# A nanobody against a bacterial anti-anti-sigma factor

Target, a bacterial anti-anti-sigma factor: MGVPLIEHDRYLLVPIQSRLTDTELSELRAALLRWVREQHPRGVMIDVTLLDVLDAYAVRTLSDVGHWARLGGAPTVVVGIRSEVAQAMDRFGLAFEEVATAPNWAEGLRVLAESA

Starting nanobody, numbered sequentially along the chain: DVQLVESGGGLVNPGGSLRLSCAASGRTISNYIVGWFRQAPGKEREFVVAILPGGLTFDAVSLEGRFTISRDNAKNTVYLQINSLRPEDTAVYYCASMEVSNGQVVNSKKDYDYWGQGTLVTVSS

Structure prediction before any mutation:
Amino acid sequence: MGVPLIEHDRYLLVPIQSRLTDTELSELRAALLRWVREQHPRGVMIDVTLLDVLDAYAVRTLSDVGHWARLGGAPTVVVGIRSEVAQAMDRFGLAFEEVATAPNWAEGLRVLAESA
Amino acid sequence: DVQLVESGGGLVNPGGSLRLSCAASGRTISNYIVGWFRQAPGKEREFVVAILPGGLTFDAVSLEGRFTISRDNAKNTVYLQINSLRPEDTAVYYCASMEVSNGQVVNSKKDYDYWGQGTLVTVSS
Repeated sequence: MGVPLIEHDRYLLVPIQSRLTDTELSELRAALLRWVREQHPRGVMIDVTLLDVLDAYAVRTLSDVGHWARLGGAPTVVVGIRSEVAQAMDRFGLAFEEVATAPNWAEGLRVLAESA
Repeated sequence: DVQLVESGGGLVNPGGSLRLSCAASGRTISNYIVGWFRQAPGKEREFVVAILPGGLTFDAVSLEGRFTISRDNAKNTVYLQINSLRPEDTAVYYCASMEVSNGQVVNSKKDYDYWGQGTLVTVSS
């Protein structure tokens, strides 16, 4: 299943609606980085509100997106991490090191605007 | 492959409300992105609101939340609730859909594969 994009005020919004396989995550990474390279968005906001789990591969893959998108001129934020998901991440030692996080879209957009 | 038929348009007074329907046939649209667009006289067709398969909705910021989309999967139908109608909302309203794929832009008309014939909404001055 693909991940549709929303373009808002030159920000790229990425609503992930269900858990993705490792292959789907890899394909999403490639698509997002291609978009950043070709369209030069002001930033990328990845919404994970609908996800009840973020495993090590997902955290690494989304962190990689943040790292490479920043080098391409587009800061990245992940929004909507549920409290139980954050607690599970802490227990497994998982953290987003190269990409910002925010609780929701409004705060995420503020974070992206401050990074510009 | 998917056929969309809009209904519910008509003449309404400013400040009123109207609910448009988009009945789908040929295929179940529960896994489709469904959007509403409108075209005022002399203007380009513009994005109004969309609903994604997971239930997330996205509306045009300029419309200030006056337009709400919902889906009834049992009836294979999507609705557009329009509140606080203004004369500037006068337009032909189109329902459109597309299967989910990578890299589609939800608020871009060019990515939608299936379109209805439209229903006219006229807001009196």

All structures and outcomes here are computed predictions, not measurements.

## The CDR3 loop

Once p.Ser101Gly is made, the predicted interaction with the target is weakened. The binder's Ser101 only grazes target Gly2, Val3 and Pro4, yet with glycine there the nanobody has no reliable placement. So little contact is at stake that the likelier cause is added flexibility in CDR3.

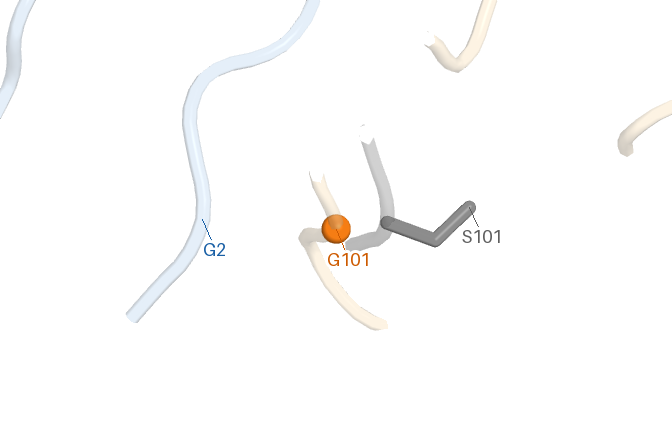
Position 101 in p.Ser101Gly near target Gly2, with the old side chain in gray, the new residue in orange and the target in blue. Throughout, dashed lines are the polar contacts of just the one model drawn; the text counts only contacts that most of the models share.

The predicted outcome of p.Gln104Asp is an improvement in binding. Both residues make the same backbone-to-backbone hydrogen bond with target Leu5, in a strand, and the neighboring binder residue Val105 now also rests against Leu5. Aspartate gains no contact of its own, so any benefit may be indirect, through how the loop sits. This variant becomes the working design.

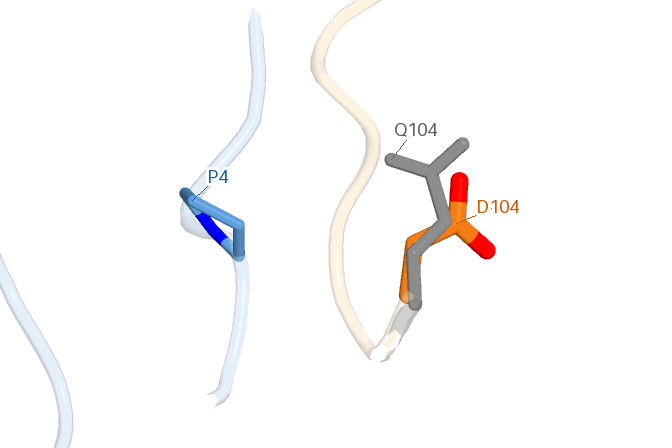
The p.Gln104Asp substitution with target Pro4.

In the model, p.Gly103Asn makes the binder far less sticky toward the target. Gly103 hydrogen-bonds through its backbone to that of target Val3, and with asparagine no convincing complex emerges. Glycine may allow a tight turn or close approach that a side chain obstructs.

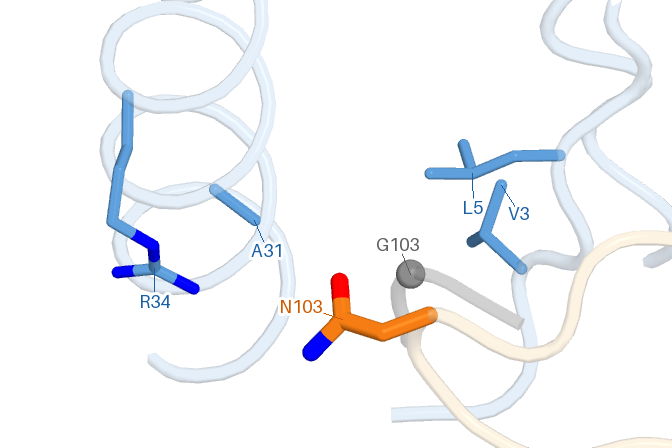
The p.Gly103Asn substitution with target Val3, Leu5, Ala31 and Arg34.

Built from the working design, the p.Asn107Leu variant is predicted to be a much weaker binder. Asn107 hydrogen-bonds to the backbone of target Glu7, further along the Leu5 strand. Leucine is similar in size but its side chain cannot make that bond, which may be why the binding mode becomes uncertain.

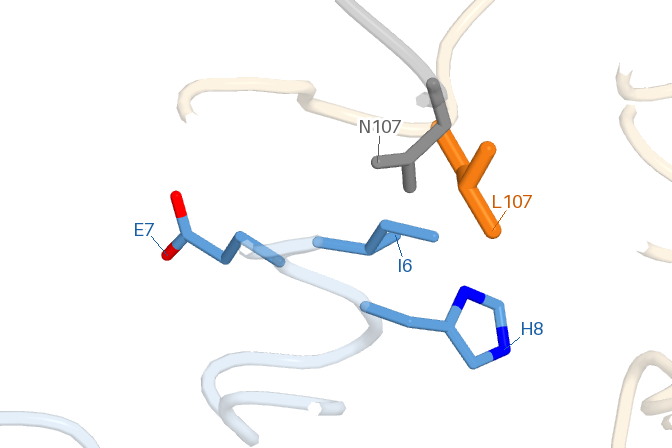
The p.Asn107Leu substitution with target Ile6, Glu7 and His8.

The p.Val106Phe variant is expected to bind far less tightly than the working design. Val106 does two jobs: its side chain lies against target Pro4 and Ile6, and its backbone pairs with Leu5. Phenylalanine leaves no dependable pose, probably because the ring is too large to fit while the backbones stay together.

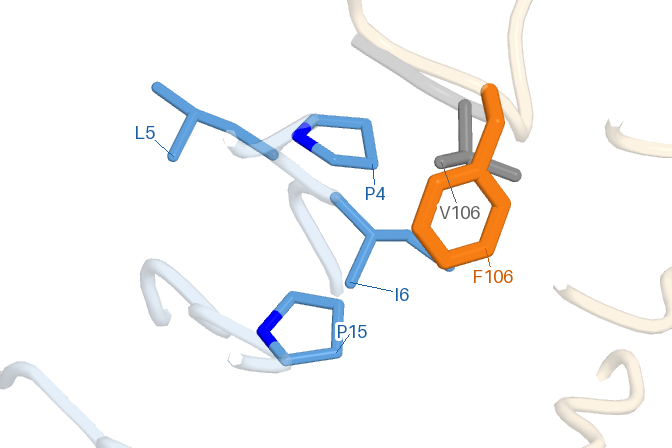
The p.Val106Phe substitution with target Pro4, Leu5, Ile6 and Pro15.

Taken on its own, p.Asp104Thr appears to disfavor binding in the prediction. Threonine keeps the backbone hydrogen bond to target Leu5, so the contacts do not explain the loss. Its branching next to the backbone may suit this part of the loop poorly, and Asp104 stays.

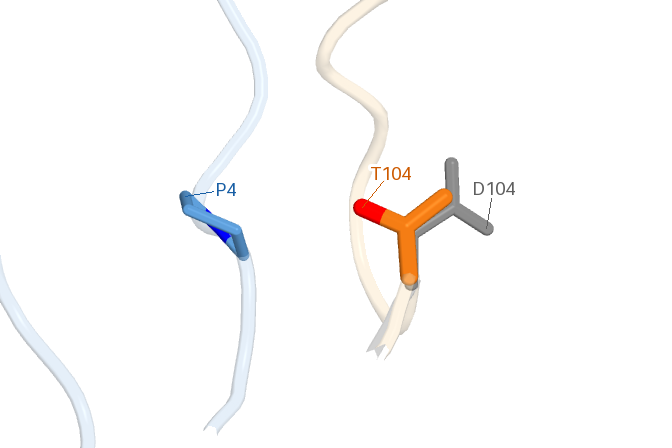
The p.Asp104Thr substitution with target Pro4.

With p.Ser101Lys, the modelled interaction is about as strong as in the working design. Lysine, like serine, just skims target Gly2, Val3 and Pro4. That a long, charged residue is tolerated where glycine is not supports the idea that this position mainly steadies the loop. Serine is retained.

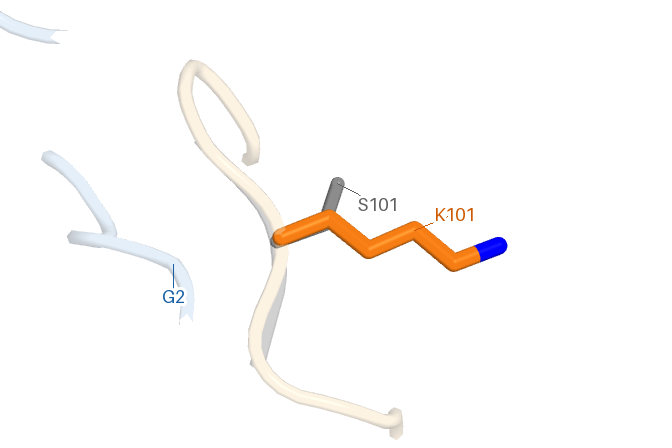
The p.Ser101Lys substitution with target Gly2.

For p.Asn107Ser, the computed result is a large loss of binding. The complex, in which Asn107 reaches the backbone of target Glu7, can no longer be modelled with confidence. Serine is polar but shorter, so together with the leucine variant this suggests that the position needs both a hydrogen-bonding group and enough reach.

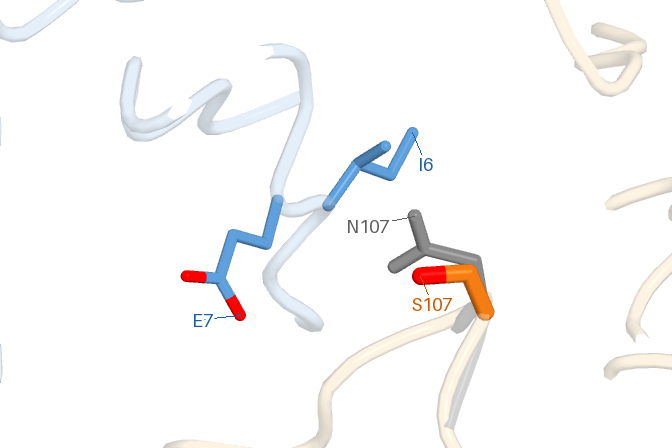
The p.Asn107Ser variant laid onto the earlier design's pose, with target Ile6 and Glu7.

## The CDR2 face

The p.Phe58Tyr substitution makes the binder much stickier toward the target in the model. Phe58 sits against target Ile6, His8 and Trp105. Tyrosine keeps these contacts and adds a hydrogen bond to His8, a plausible source of the gain, since its hydroxyl offers the histidine a polar partner without giving up the ring. Elsewhere, the binder's framework Val61 loses touch with His8, and Val105 with Leu5, so neither contact seems essential. The working design now carries Tyr58 and Asp104.

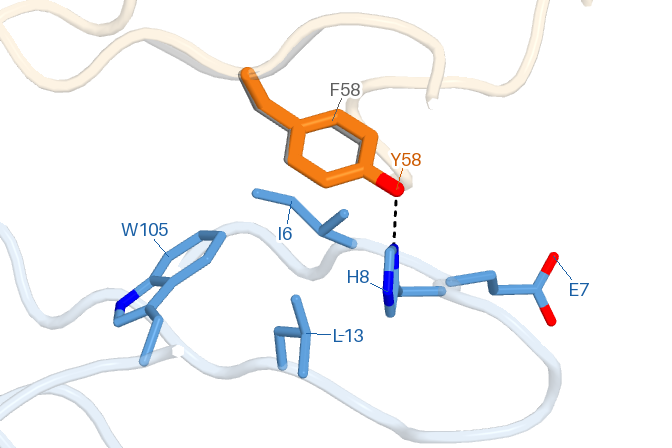
The p.Phe58Tyr substitution with target Ile6, Glu7, His8, Leu13 and Trp105.

Made on this new working design, p.Leu52Trp gives a far weaker predicted binder. Leu52 lies against target Pro15 and Gln17, and tryptophan keeps both while also reaching Ile6. Its binder neighbors pay for this: Gly54 loses its backbone hydrogen bond to Gln17, Leu56 leaves target Trp105, and Tyr58 no longer nestles against His8. The bulky indole seems to push the rest of CDR2 out of position.

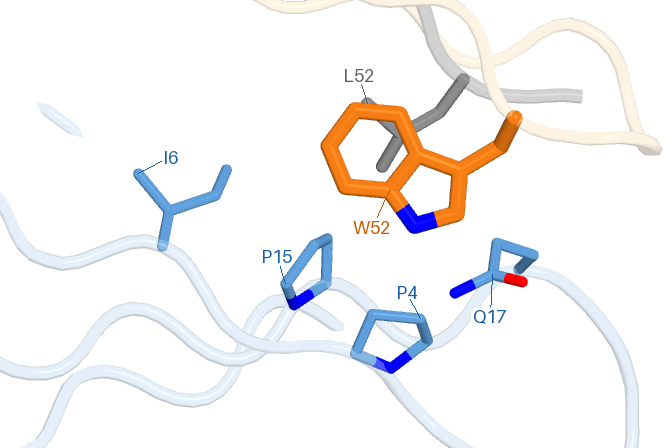
The p.Leu52Trp substitution with target Pro4, Ile6, Pro15 and Gln17.

## Across CDR3 and CDR2

The p.Glu99Lys variant is expected to bind about as well as the working design. Neither glutamate nor lysine at this CDR3 position makes lasting contact with the target, which probably explains why reversing the charge matters so little. Glu99 stays.

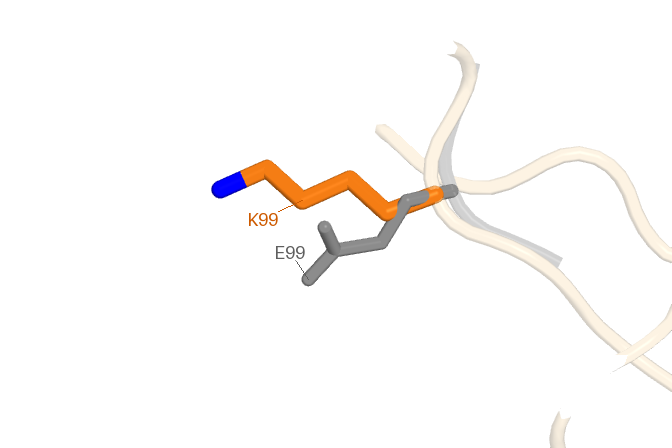
The p.Glu99Lys substitution, with no target residue close enough to be drawn.

By itself, p.Leu56Trp is predicted to weaken binding. In CDR2, Leu56 touches target Pro15 and Trp105. Tryptophan keeps Pro15, adds Ile6 and hydrogen-bonds to target Asp47, while the binder's Leu52 picks up Pro4, but the contact with Trp105 is gone. The additions evidently do not compensate, perhaps because leucine fits better between Pro15 and Trp105, and it is kept.

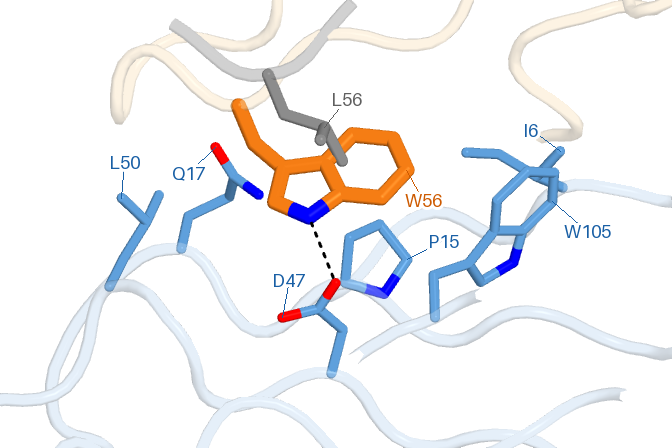
The p.Leu56Trp substitution with target Ile6, Pro15, Gln17, Asp47, Leu50 and Trp105.

After p.Asp104Phe, the predicted interaction is essentially unchanged. The backbone hydrogen bond to target Leu5 persists, and the ring finds no partner. A negative charge therefore seems unnecessary here, and the contacts leave unexplained why aspartate outdoes glutamine and threonine. The working design keeps Asp104.

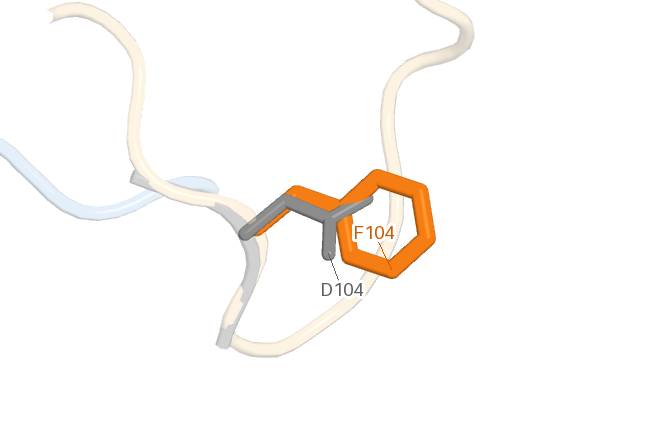
The p.Asp104Phe substitution, with no target residue near enough to be shown.

The modelled effect of p.Leu52Pro is a large drop in binding. Where leucine covers target Pro15 and Gln17, proline yields no trustworthy arrangement of the two proteins. It has less reach, lacks a backbone NH and constrains the chain, so it may distort CDR2. Both replacements at this position point to a need for leucine's size and shape.

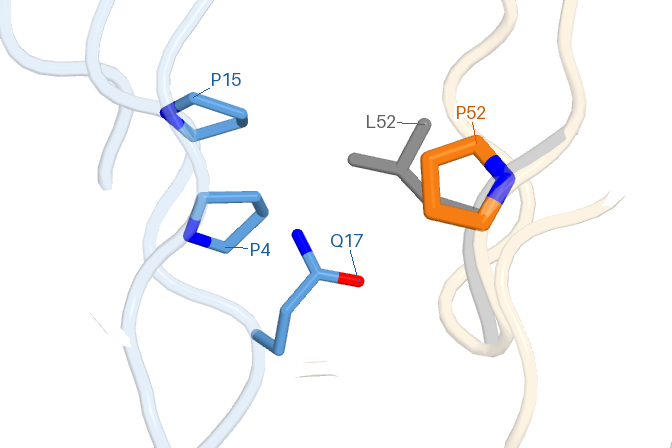
The p.Leu52Pro variant laid onto the earlier design's pose, with target Pro4, Pro15 and Gln17.

In the prediction, p.Asn102Met makes the binder hold the target more firmly. Asn102, in CDR3, touches target Gly2 and hydrogen-bonds to the backbone of Val3. Methionine gives up that bond but lies against Gly2 and Val3 and extends to Glu24, Glu27 and Leu28 in a target helix. Its flexible, nonpolar chain probably covers the leucine and the aliphatic parts of the glutamates, outweighing the lost bond. The substitution is carried forward.

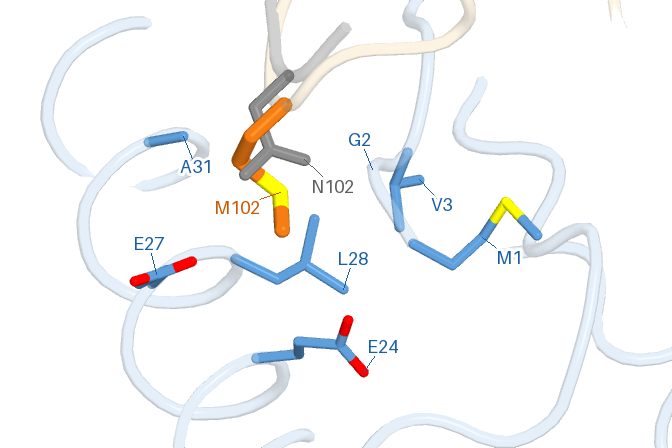
The p.Asn102Met substitution with target Met1, Gly2, Val3, Glu24, Glu27, Leu28 and Ala31.

## The whole interface

The best design combines p.Phe58Tyr, p.Asn102Met and p.Gln104Asp. Its interface is modelled with confidence, and it is predicted to bind far better than the starting nanobody.

Its sequence is: DVQLVESGGGLVNPGGSLRLSCAASGRTISNYIVGWFRQAPGKEREFVVAILPGGLTYDAVSLEGRFTISRDNAKNTVYLQINSLRPEDTAVYYCASMEVSMGDVVNSKKDYDYWGQGTLVTVSS

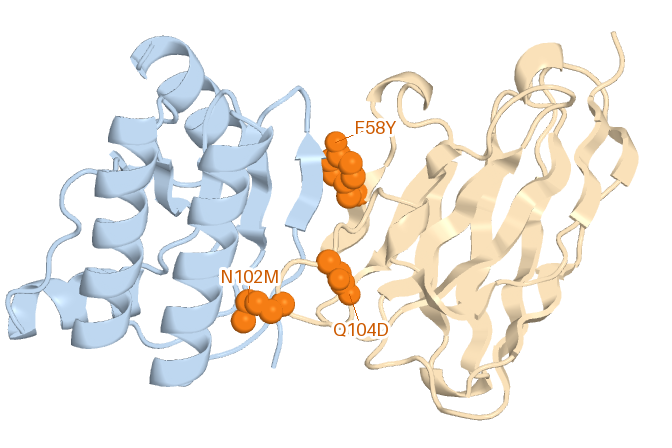
The final complex, with the target in pale blue, the binder in pale orange and the side chains that differ from the start as orange spheres.

The predictions favor a CDR3 that follows the target's N-terminal backbone, with Gly103 bonded to Val3, residues 104 and 106 to Leu5, and Asn107 to Glu7. This stretch does best with glycine at 103, a compact hydrophobic residue at 106 and asparagine's polar reach at 107, while a long, nonpolar methionine at 102 extends the interface onto the helix. Aspartate and phenylalanine both serve at 104, and lysine is tolerated at 99 and 101. The binder's Ile33 and Val100 against target Pro4, and Val105 against Trp35, add nonpolar contact but remain untested.

In CDR2, the predictions favor leucines at 52 and 56 around target Pro15, Gly54 within bonding distance of Gln17, and a tyrosine at 58 that supplies both a ring and a hydrogen bond to His8. They argue against large aromatics at 52, 56 and 106, proline at 52, glycine at 101, asparagine at 103, threonine at 104, and leucine or serine at 107. Extra bulk seems to pay only where it reaches new surface without displacing the packing already in place.